The target is a YcfA family protein from Bacteria candidate phyla.

Target sequence: MKLPPSAKNITARRLISALKRDGFHLTTGRRGVLLFRHPDGRKVEVHFHHSGQTFPPKTLKAMIEDAAWTIEDLKRLKLIP

Starting nanobody, numbered sequentially along the chain: QVQLQESGGGLVQAGGSLRLSCAASGRTDSIKTMGWFRQAPGTEREFVAAILLSSGRTYYADSVKGRFTISIDKAKNTVYLQMNSLKPEDTAVYYCAASSRGLSEEGYLYWGQGTQVTVSS

Co-folded model of the target and the binder:
């Protein structure tokens, strides 16, 4: 999946909020490492130091792929314009 | 428009197997995900299984993992649900669904009419 340039601005806070809005729930986690699960079997692990940080492109892509989000989902979830 | 037609439901004894089929027709080139949902009387419709067409990745509800297998024949635009080791609690109307997005529930805009699966003890 090719991400648009605007995706690099996705912060940890925005990603976590989007996961919750898309029906994921936090199952376990320590500060800075959260595991989100969806009833349909999707799992996303989010590693961050602070809520305002962004992610390296490879890391961001992996999380988006684990969430099974398309570009249309990113727009719906307000992660890109 | 996309039309979905399920088949393969029926009555089966506990421990048995069934294979559901869902044929998609119409403007199917925008479909990115196909899946199965089920609803028993008095309950909410629940996710069963889905497959992403681009990657072939499959997803299952915990209640069916290890017993059900989703697959697709892209040449026929047909998705299958192999249901093994069936239990009475699997009794439901099974709906095929298609989405132009990933697995997000809001994206499933096309639905079949449903096929009844009844598992007797």
């Amino acid at each position: 999946m090719k991400l648009p340039p605007s995706a690099k601005n996705i912060t940890a806070r925005r990603l976590i909020s989007a996961l919750k809005r898309d029906g994921f729930h936090l199952t376990t986690g320590r500060r800075g490492v959260l595991l989100f699960r969806h009833p349909d079997g999707r799992k996303v692990e989010v590693h961050f130091h602070h809520s305002g940080q962004t992610f390296p492109p490879k890391t961001l892509k992996a999380m988006i792929e684990d969430a099974a989000w398309t570009i249309e989902d990113l727009k719906r979830l307000k992660l890109i314009p | 428009q996309v039309q979905l037609q399920e088949s393969g439901g029926g009555l089966v004894q506990a421990g048995g197997s069934l294979r559901l089929s869902c044929a998609a027709s119409g403007r199917t080139d925008s479909i990115k995900t196909m899946g199965w949902f089920r609803q028993a009387p008095g309950t909410e419709r629940e996710f069963v299984a889905a497959i992403l067409l681009s990657s072939g990745r499959t997803y299952y509800a915990d209640s069916v993992k290890g017993r059900f297998t989703i697959s697709i024949d892209k040449a026929k635009n047909t998705v299958y649900l192999q249901m093994n080791s069936l239990k009475p609690e699997d009794t439901a109307v099974y709906y095929c669904a298609a989405s132009s997005r990933g697995l997000s529930e809001e994206g499933y805009l096309y639905w079949g009419q449903g096929t009844q699966v009844t598992v007797s003890s």

All structures and effects on binding here are computed estimates, and none has been tested experimentally.

## Mutant 1

L103→I + G107→Q branches one CDR3 side chain closer to the backbone and adds an amide further along. The parent, here the starting nanobody, has no dependable placement on the target, so neither old residue has known partners.

The predicted verdict is reduced binding. The mutant's placement is uncertain too, leaving no contacts to explain the drop.

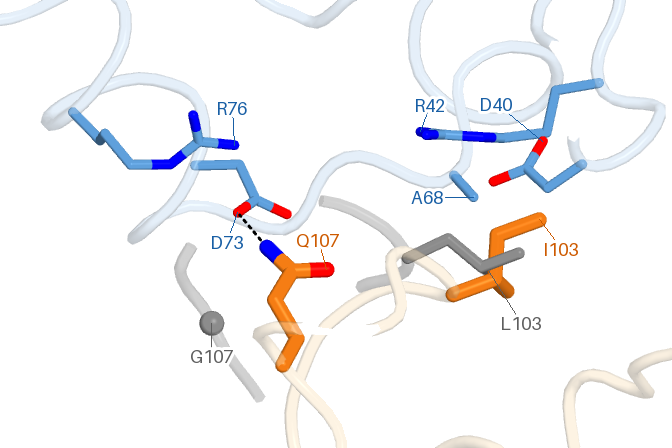
L103→I + G107→Q with target D40, R42, A68, D73 and R76, showing old side chains in gray, new ones in orange and target residues in blue. In every panel, a dashed line is a polar contact in that particular model; the description keeps to bonds found in a majority of the models.

## Mutant 2

R101→L + L103→F + S104→T + E106→Y trades two CDR3 charges for greasier side chains and enlarges the positions between them. What the old residues touch is unknown.

Against the parent, its computed binding is worse. The extra hydrophobic surface does not bring a settled complex.

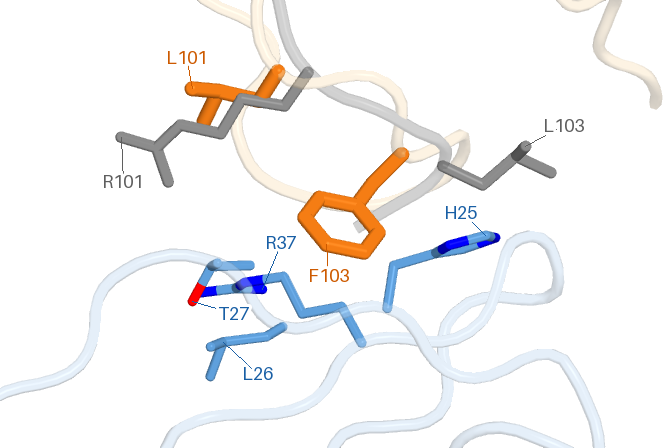
L103→F and R101→L with target H25, L26, T27 and R37, the parent overlaid on the mutant's pose.

## Mutant 3

D29→S + K32→F + G107→Q removes an acid and a base from CDR1, installs a ring there, and puts glutamine in CDR3. None of these sites has an established partner.

Modelled with the target, this mutant seems a weaker binder. It docks unreliably, so the cause stays open.

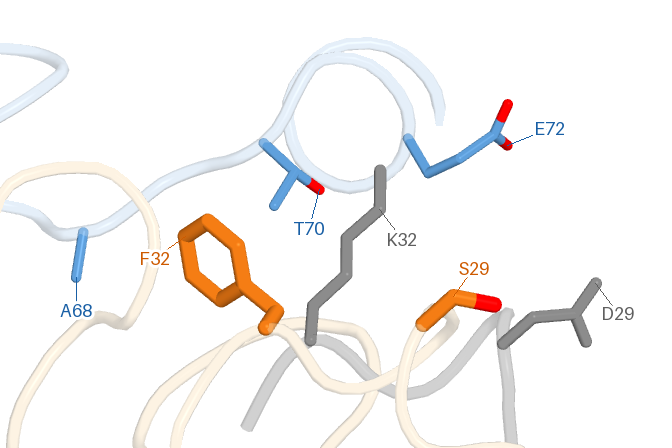
K32→F and D29→S with target A68, T70 and E72.

## Mutant 4

K32→F + G107→Q repeats two of those changes while leaving D29 alone. The contacts of K32 and G107 are again unknown.

The prediction is reduced binding, with no convincing pose. Keeping the aspartate does not rescue the pair, so D29→S is unlikely to be the whole problem in mutant 3.

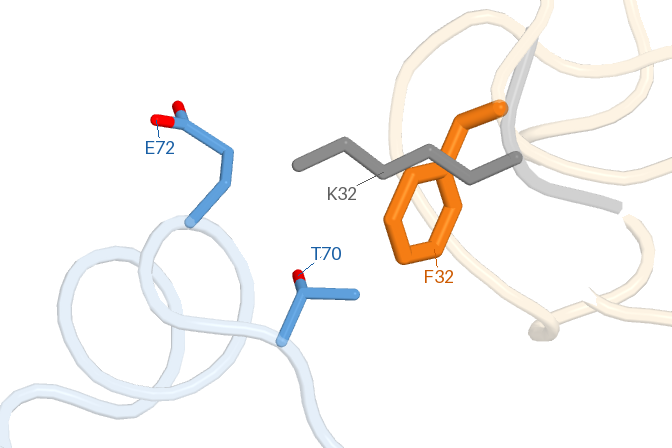
K32→F with target T70 and E72.

## Mutant 5

R57→K + R101→Y + G102→Y keeps a positive charge in CDR2 and sets two rings side by side in CDR3. The old residues have no assignable contacts.

Its binding is computed to be worse than the parent's. Tyrosines often serve antibody interfaces well, but these find no reliable site.

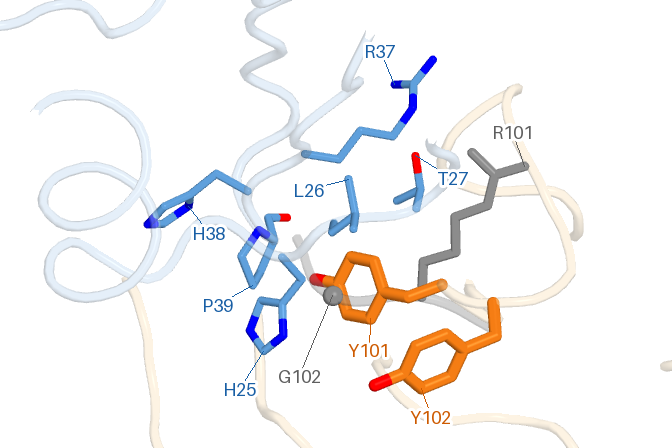
R101→Y and G102→Y with target H25, L26, T27, R37, H38 and P39, the parent overlaid on the mutant's pose.

## Mutant 6

Y59→E + S104→Y swaps a CDR2 ring for an acid and a small CDR3 hydroxyl for a ring. Neither old side chain can be placed against the target.

In the model, this looks like a weaker binder. With both complexes uncertain, no structural reason can be given.

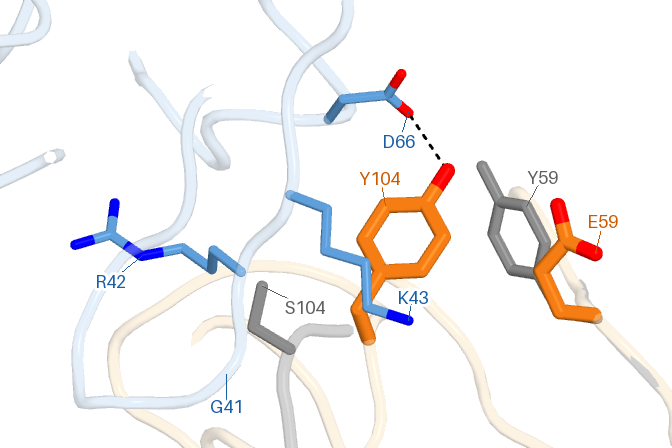
S104→Y and Y59→E with target G41, R42, K43 and D66, the parent overlaid on the mutant's pose.

## Mutant 7

K32→F + T33→V + R101→S makes CDR1 more hydrophobic and shrinks a long, charged CDR3 residue. The three old residues have no known partners.

The predicted verdict is improved binding, and this becomes the parent. A credible pose now appears, with S101 just grazing target T70, E72 and D73, while F32 and V33 make no consistent contact. A small residue at 101 may let CDR3 approach the target. Since K32→F has already appeared without a gain, T33→V or R101→S probably matters, but the two are not separated.

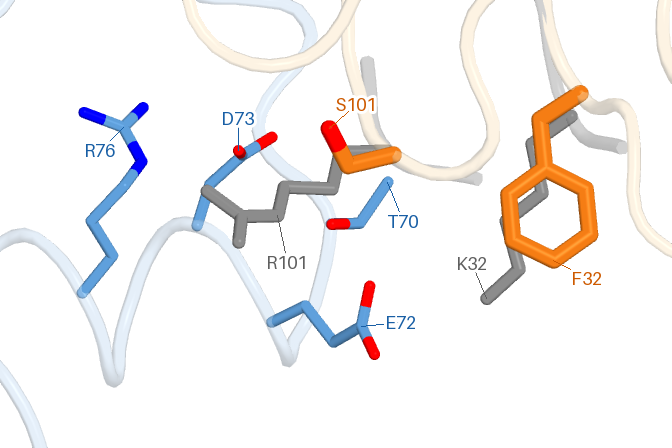
R101→S and K32→F with target T70, E72, D73 and R76.

## Mutant 8

Y59→Q + G102→R alters CDR2 and CDR3. In the parent, Y59 rests against R42 on a target strand, and the backbone of G102 hydrogen bonds to D73 on a target helix.

Computed binding is far worse, and the pose becomes unreliable. Glutamine lacks the aromatic face that suits an arginine partner. R102 could in principle pair with target D73, but may be too large where the backbone comes so close.

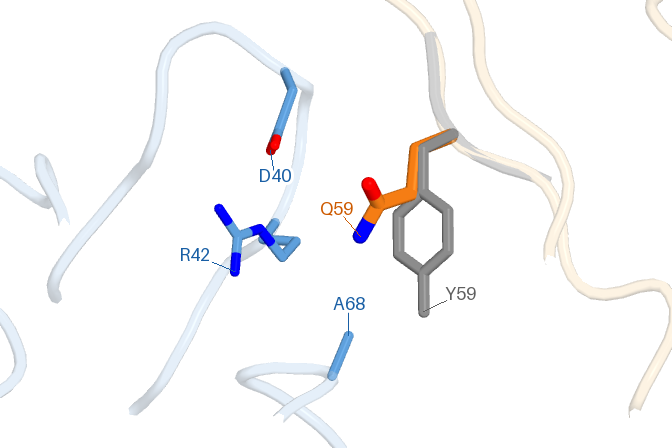
Y59→Q with target D40, R42 and A68, the mutant overlaid on the parent's pose.

## Mutant 9

S101→P + S104→L replaces two CDR3 serines. S101 only brushes target T70, E72 and D73, whereas S104 hydrogen bonds to target D22 and R76.

The modelled mutant appears a much weaker binder, without a defined docking position. Leucine cannot make serine's side-chain hydrogen bonds, and proline restricts the loop's shape. Either could be responsible.

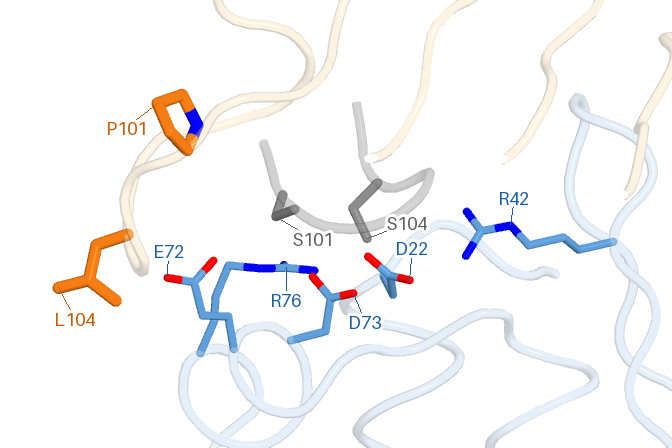
S104→L and S101→P with target D22, R42, E72, D73 and R76, the mutant overlaid on the parent's pose.

## Mutant 10

R57→H + Y59→L + G102→T + S104→A spans CDR2 and CDR3. R57 skims target E65 and Y59 lies on target R42. G102 bonds through its backbone to target D73, and S104 bonds to target D22 and R76.

The prediction is sharply reduced binding, with no trustworthy pose. The ring at 59 and the hydroxyl at 104 disappear together, while threonine may crowd the glycine site. Blame cannot be pinned on one change.

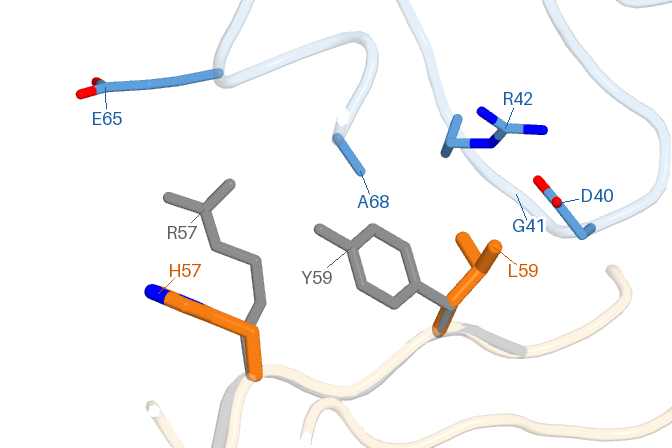
Y59→L and R57→H with target D40, G41, R42, E65 and A68, the mutant overlaid on the parent's pose.

## Mutant 11

Y59→T + S101→T puts threonine at both sites. Y59 leans on target R42, and S101 sits at the fringe of target T70, E72 and D73.

Against the parent, predicted binding is far worse, and the placement turns uncertain. Threonine keeps a hydroxyl at 59 but offers little of tyrosine's reach or flat surface. The added methyl at 101 might also cost something.

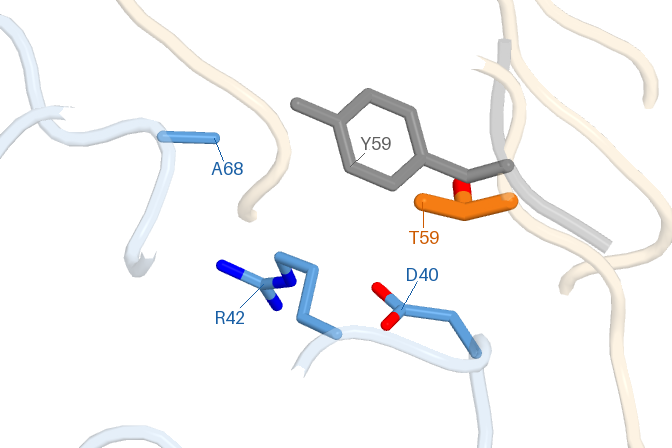
Y59→T with target D40, R42 and A68.

## Mutant 12

S101→G + L103→E strips one CDR3 side chain and charges another. S101 lightly touches target T70, E72 and D73, while L103 nestles against target R42 and A68.

Modelled in the complex, this seems a far weaker binder, and it has no stable placement. Glutamate beside an arginine sounds attractive, but leucine's contact is nonpolar, and target D40 and D73 are nearby to repel an acid. Glycine may also loosen the loop.

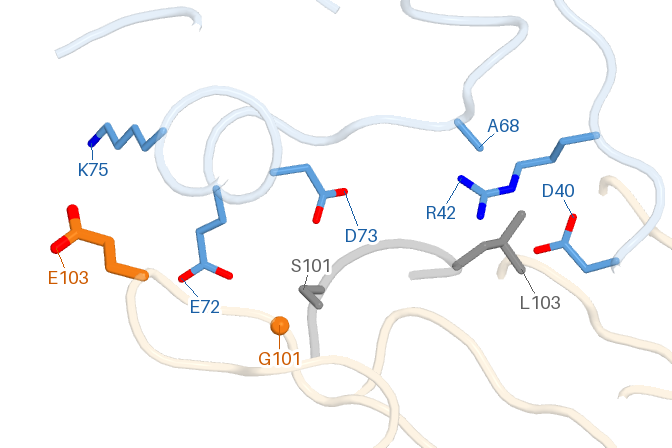
L103→E and S101→G with target D40, R42, A68, E72, D73 and K75, the mutant overlaid on the parent's pose.

## Mutant 13

Y59→N + G102→Y removes a ring from CDR2 and adds one to CDR3. Y59 covers target R42, and the G102 backbone bonds to target D73.

The computed verdict is greatly reduced binding, and the pose is no longer dependable. As in mutants 8 and 10, position 59 loses its ring while 102 gains bulk, so lost packing and crowding remain equally plausible.

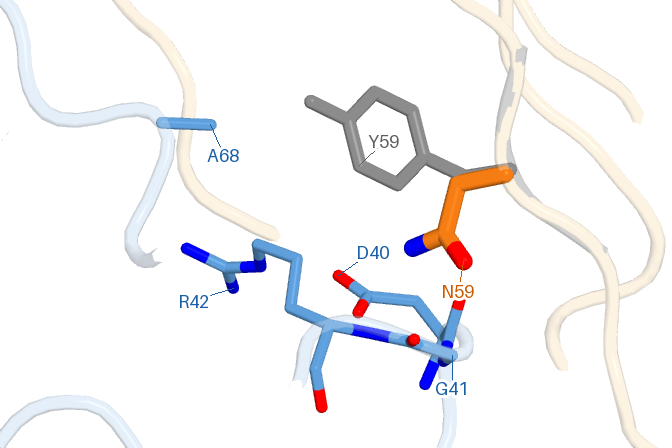
Y59→N with target D40, G41, R42 and A68, the mutant overlaid on the parent's pose.

## Mutant 14

I31→L + R57→K + L103→I + G107→Q touches all three CDRs. I31 and G107 have no regular partners, R57 grazes target E65, and L103 sits against target R42 and A68.

Its predicted binding is far better, and it takes over as parent. Q107 hydrogen bonds to target D73, and I103 keeps the packing on target R42, though not on A68. K57 brushes target E65 and D66, and L31 makes no steady contact.

Elsewhere, F32 now rests on target T70, and the S101 backbone hydrogen bonds to that same threonine. S104 and E106 lose their hydrogen bond and salt bridge, respectively, with target R76, but E106 also escapes the like charge of target D22.

The gain plausibly comes from a reseated CDR3, with glutamine's amide reaching an acid that glycine could not, although no change is isolated. L103→I + G107→Q alone was unfavorable in mutant 1, so its value seems to depend on the surrounding sequence.

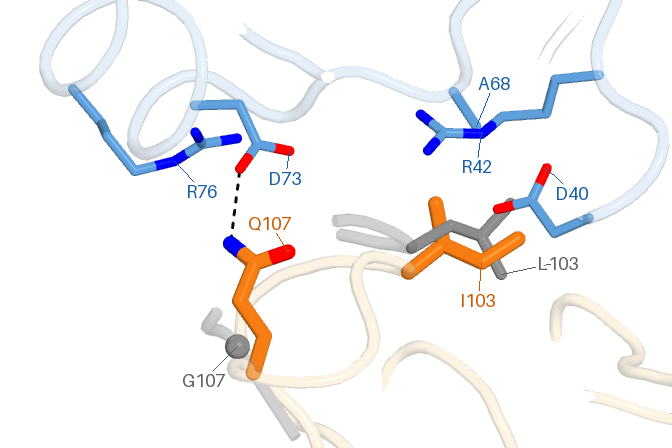
L103→I and G107→Q with target D40, R42, A68, D73 and R76.

## Mutant 15

F32→I + S55→R + S101→R + L109→D introduces three charges and replaces a CDR1 ring. F32 and the S101 backbone both engage T70 in a target loop, while S55 and L109 have no lasting contacts.

The model makes this a much weaker binder, with no clear pose. Both partners of target T70 change at once. Isoleucine may miss the ring's contact, and arginine may keep the backbone at 101 too far away to bond.

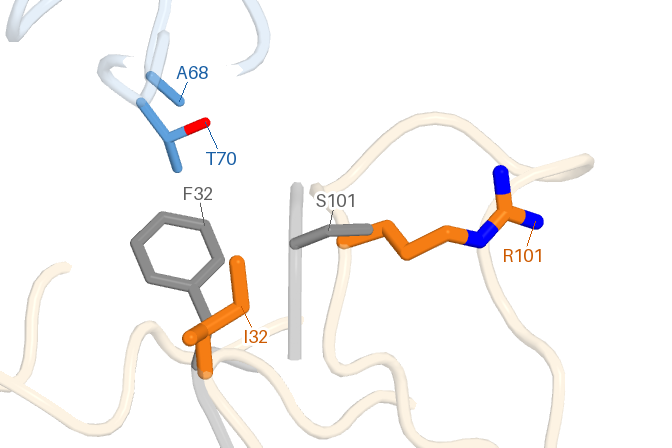
S101→R and F32→I with target A68 and T70.

## Mutant 16

G56→E + E105→A adds an acid to CDR2 and removes one from CDR3. Neither old residue consistently touches the target.

The predicted verdict is improved binding, making this the new parent. E56 and A105 have no steady partners either, and E106 moves back near target D22, normally an unfavorable pairing. The contacts do not explain the gain, which may reflect loop shape or the relocated charge.

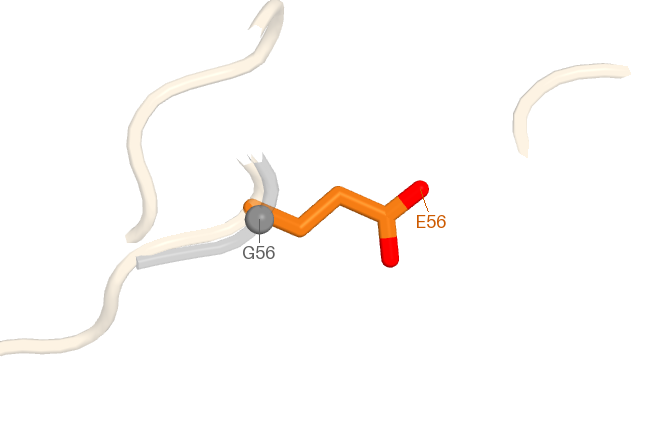
G56→E, with no target residue close enough to be drawn.

## Mutant 17

F32→L + S101→D + G102→L + S104→K changes CDR1 and three CDR3 sites. F32 packs against target T70, to which the S101 backbone also bonds. G102 now only grazes target T70 and D73, and S104 hydrogen bonds to target D22.

Computed binding is far worse than the parent's, and the docking becomes doubtful. D101 would sit near the acidic target E72 and D73, and L102 adds bulk close to the surface. K104 could pair with target D22 but might be repelled by target R76.

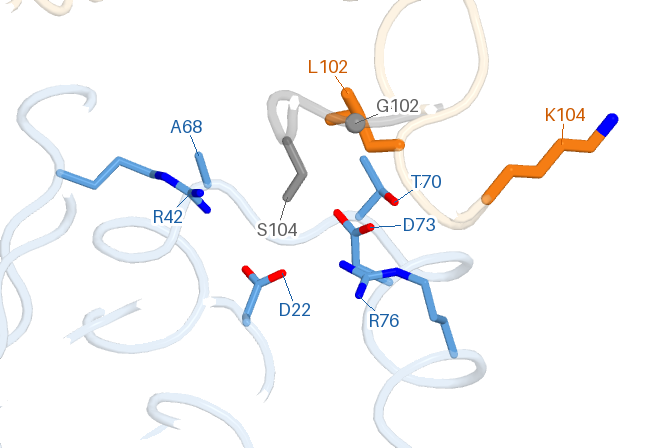
G102→L and S104→K with target D22, R42, A68, T70, D73 and R76, the mutant overlaid on the parent's pose.

## Mutant 18

S101→T + I103→Y + S104→G reworks the middle of CDR3. The S101 backbone bonds to target T70, I103 lies against target R42, and S104 bonds to target D22.

Modelled with the target, this looks like a far weaker binder, and its position is unresolved. Glycine removes the hydroxyl that serves target D22, and tyrosine may be too large for the space isoleucine fills.

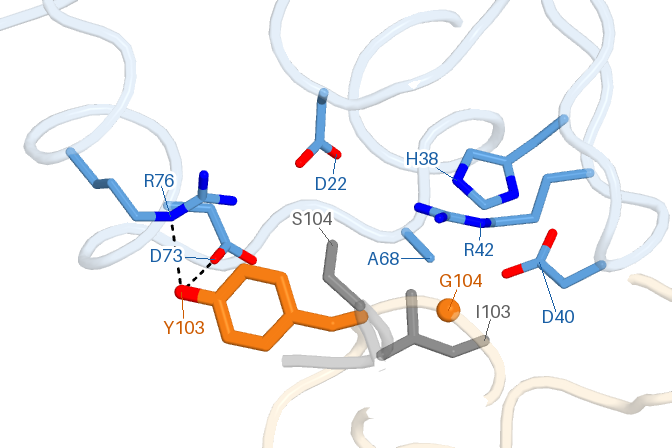
I103→Y and S104→G with target D22, H38, D40, R42, A68, D73 and R76.

## What the target wants

The best design is mutant 16, which carries I31→L + K32→F + T33→V + G56→E + R57→K + R101→S + L103→I + E105→A + G107→Q. It is predicted to bind far better than the start, though its interface is modelled with only moderate confidence.

Its sequence: QVQLQESGGGLVQAGGSLRLSCAASGRTDSLFVMGWFRQAPGTEREFVAAILLSSEKTYYADSVKGRFTISIDKAKNTVYLQMNSLKPEDTAVYYCAASSSGISAEQYLYWGQGTQVTVSS

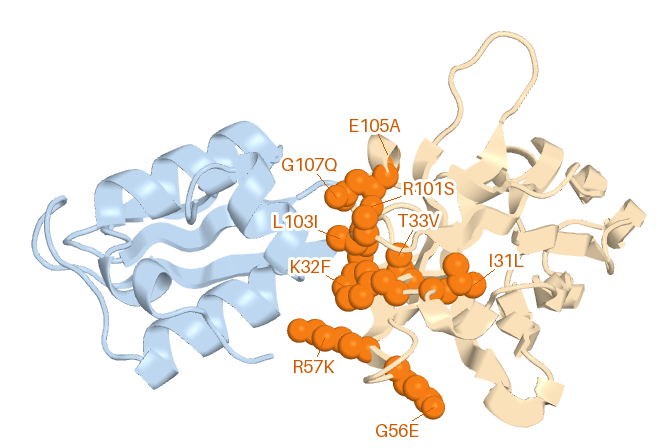
The whole final complex, with the target pale blue, the binder pale orange and side chains that differ from the start as orange spheres.

The predictions favor nonpolar packing around target R42, supplied by an aromatic ring at binder position 59 and a compact aliphatic side chain at 103. At target T70, they favor phenylalanine at 32 and serine at 101, whose backbone makes the hydrogen bond, with glycine kept at 102. The target's acids take neutral polar partners, S104 for D22 and Q107 for D73. The nanobody framework also contributes, with F47 against target D40 and D62 in a salt bridge with target R37.

The same predictions argue against losing the ring at 59 or 32, adding bulk or charge at 101 and 102, placing an acid or a ring at 103, and replacing the serine at 104. Binder E106 beside target D22 remains a possible liability. Every mutant combines several changes, so these preferences are inferences, best applied together in this pose.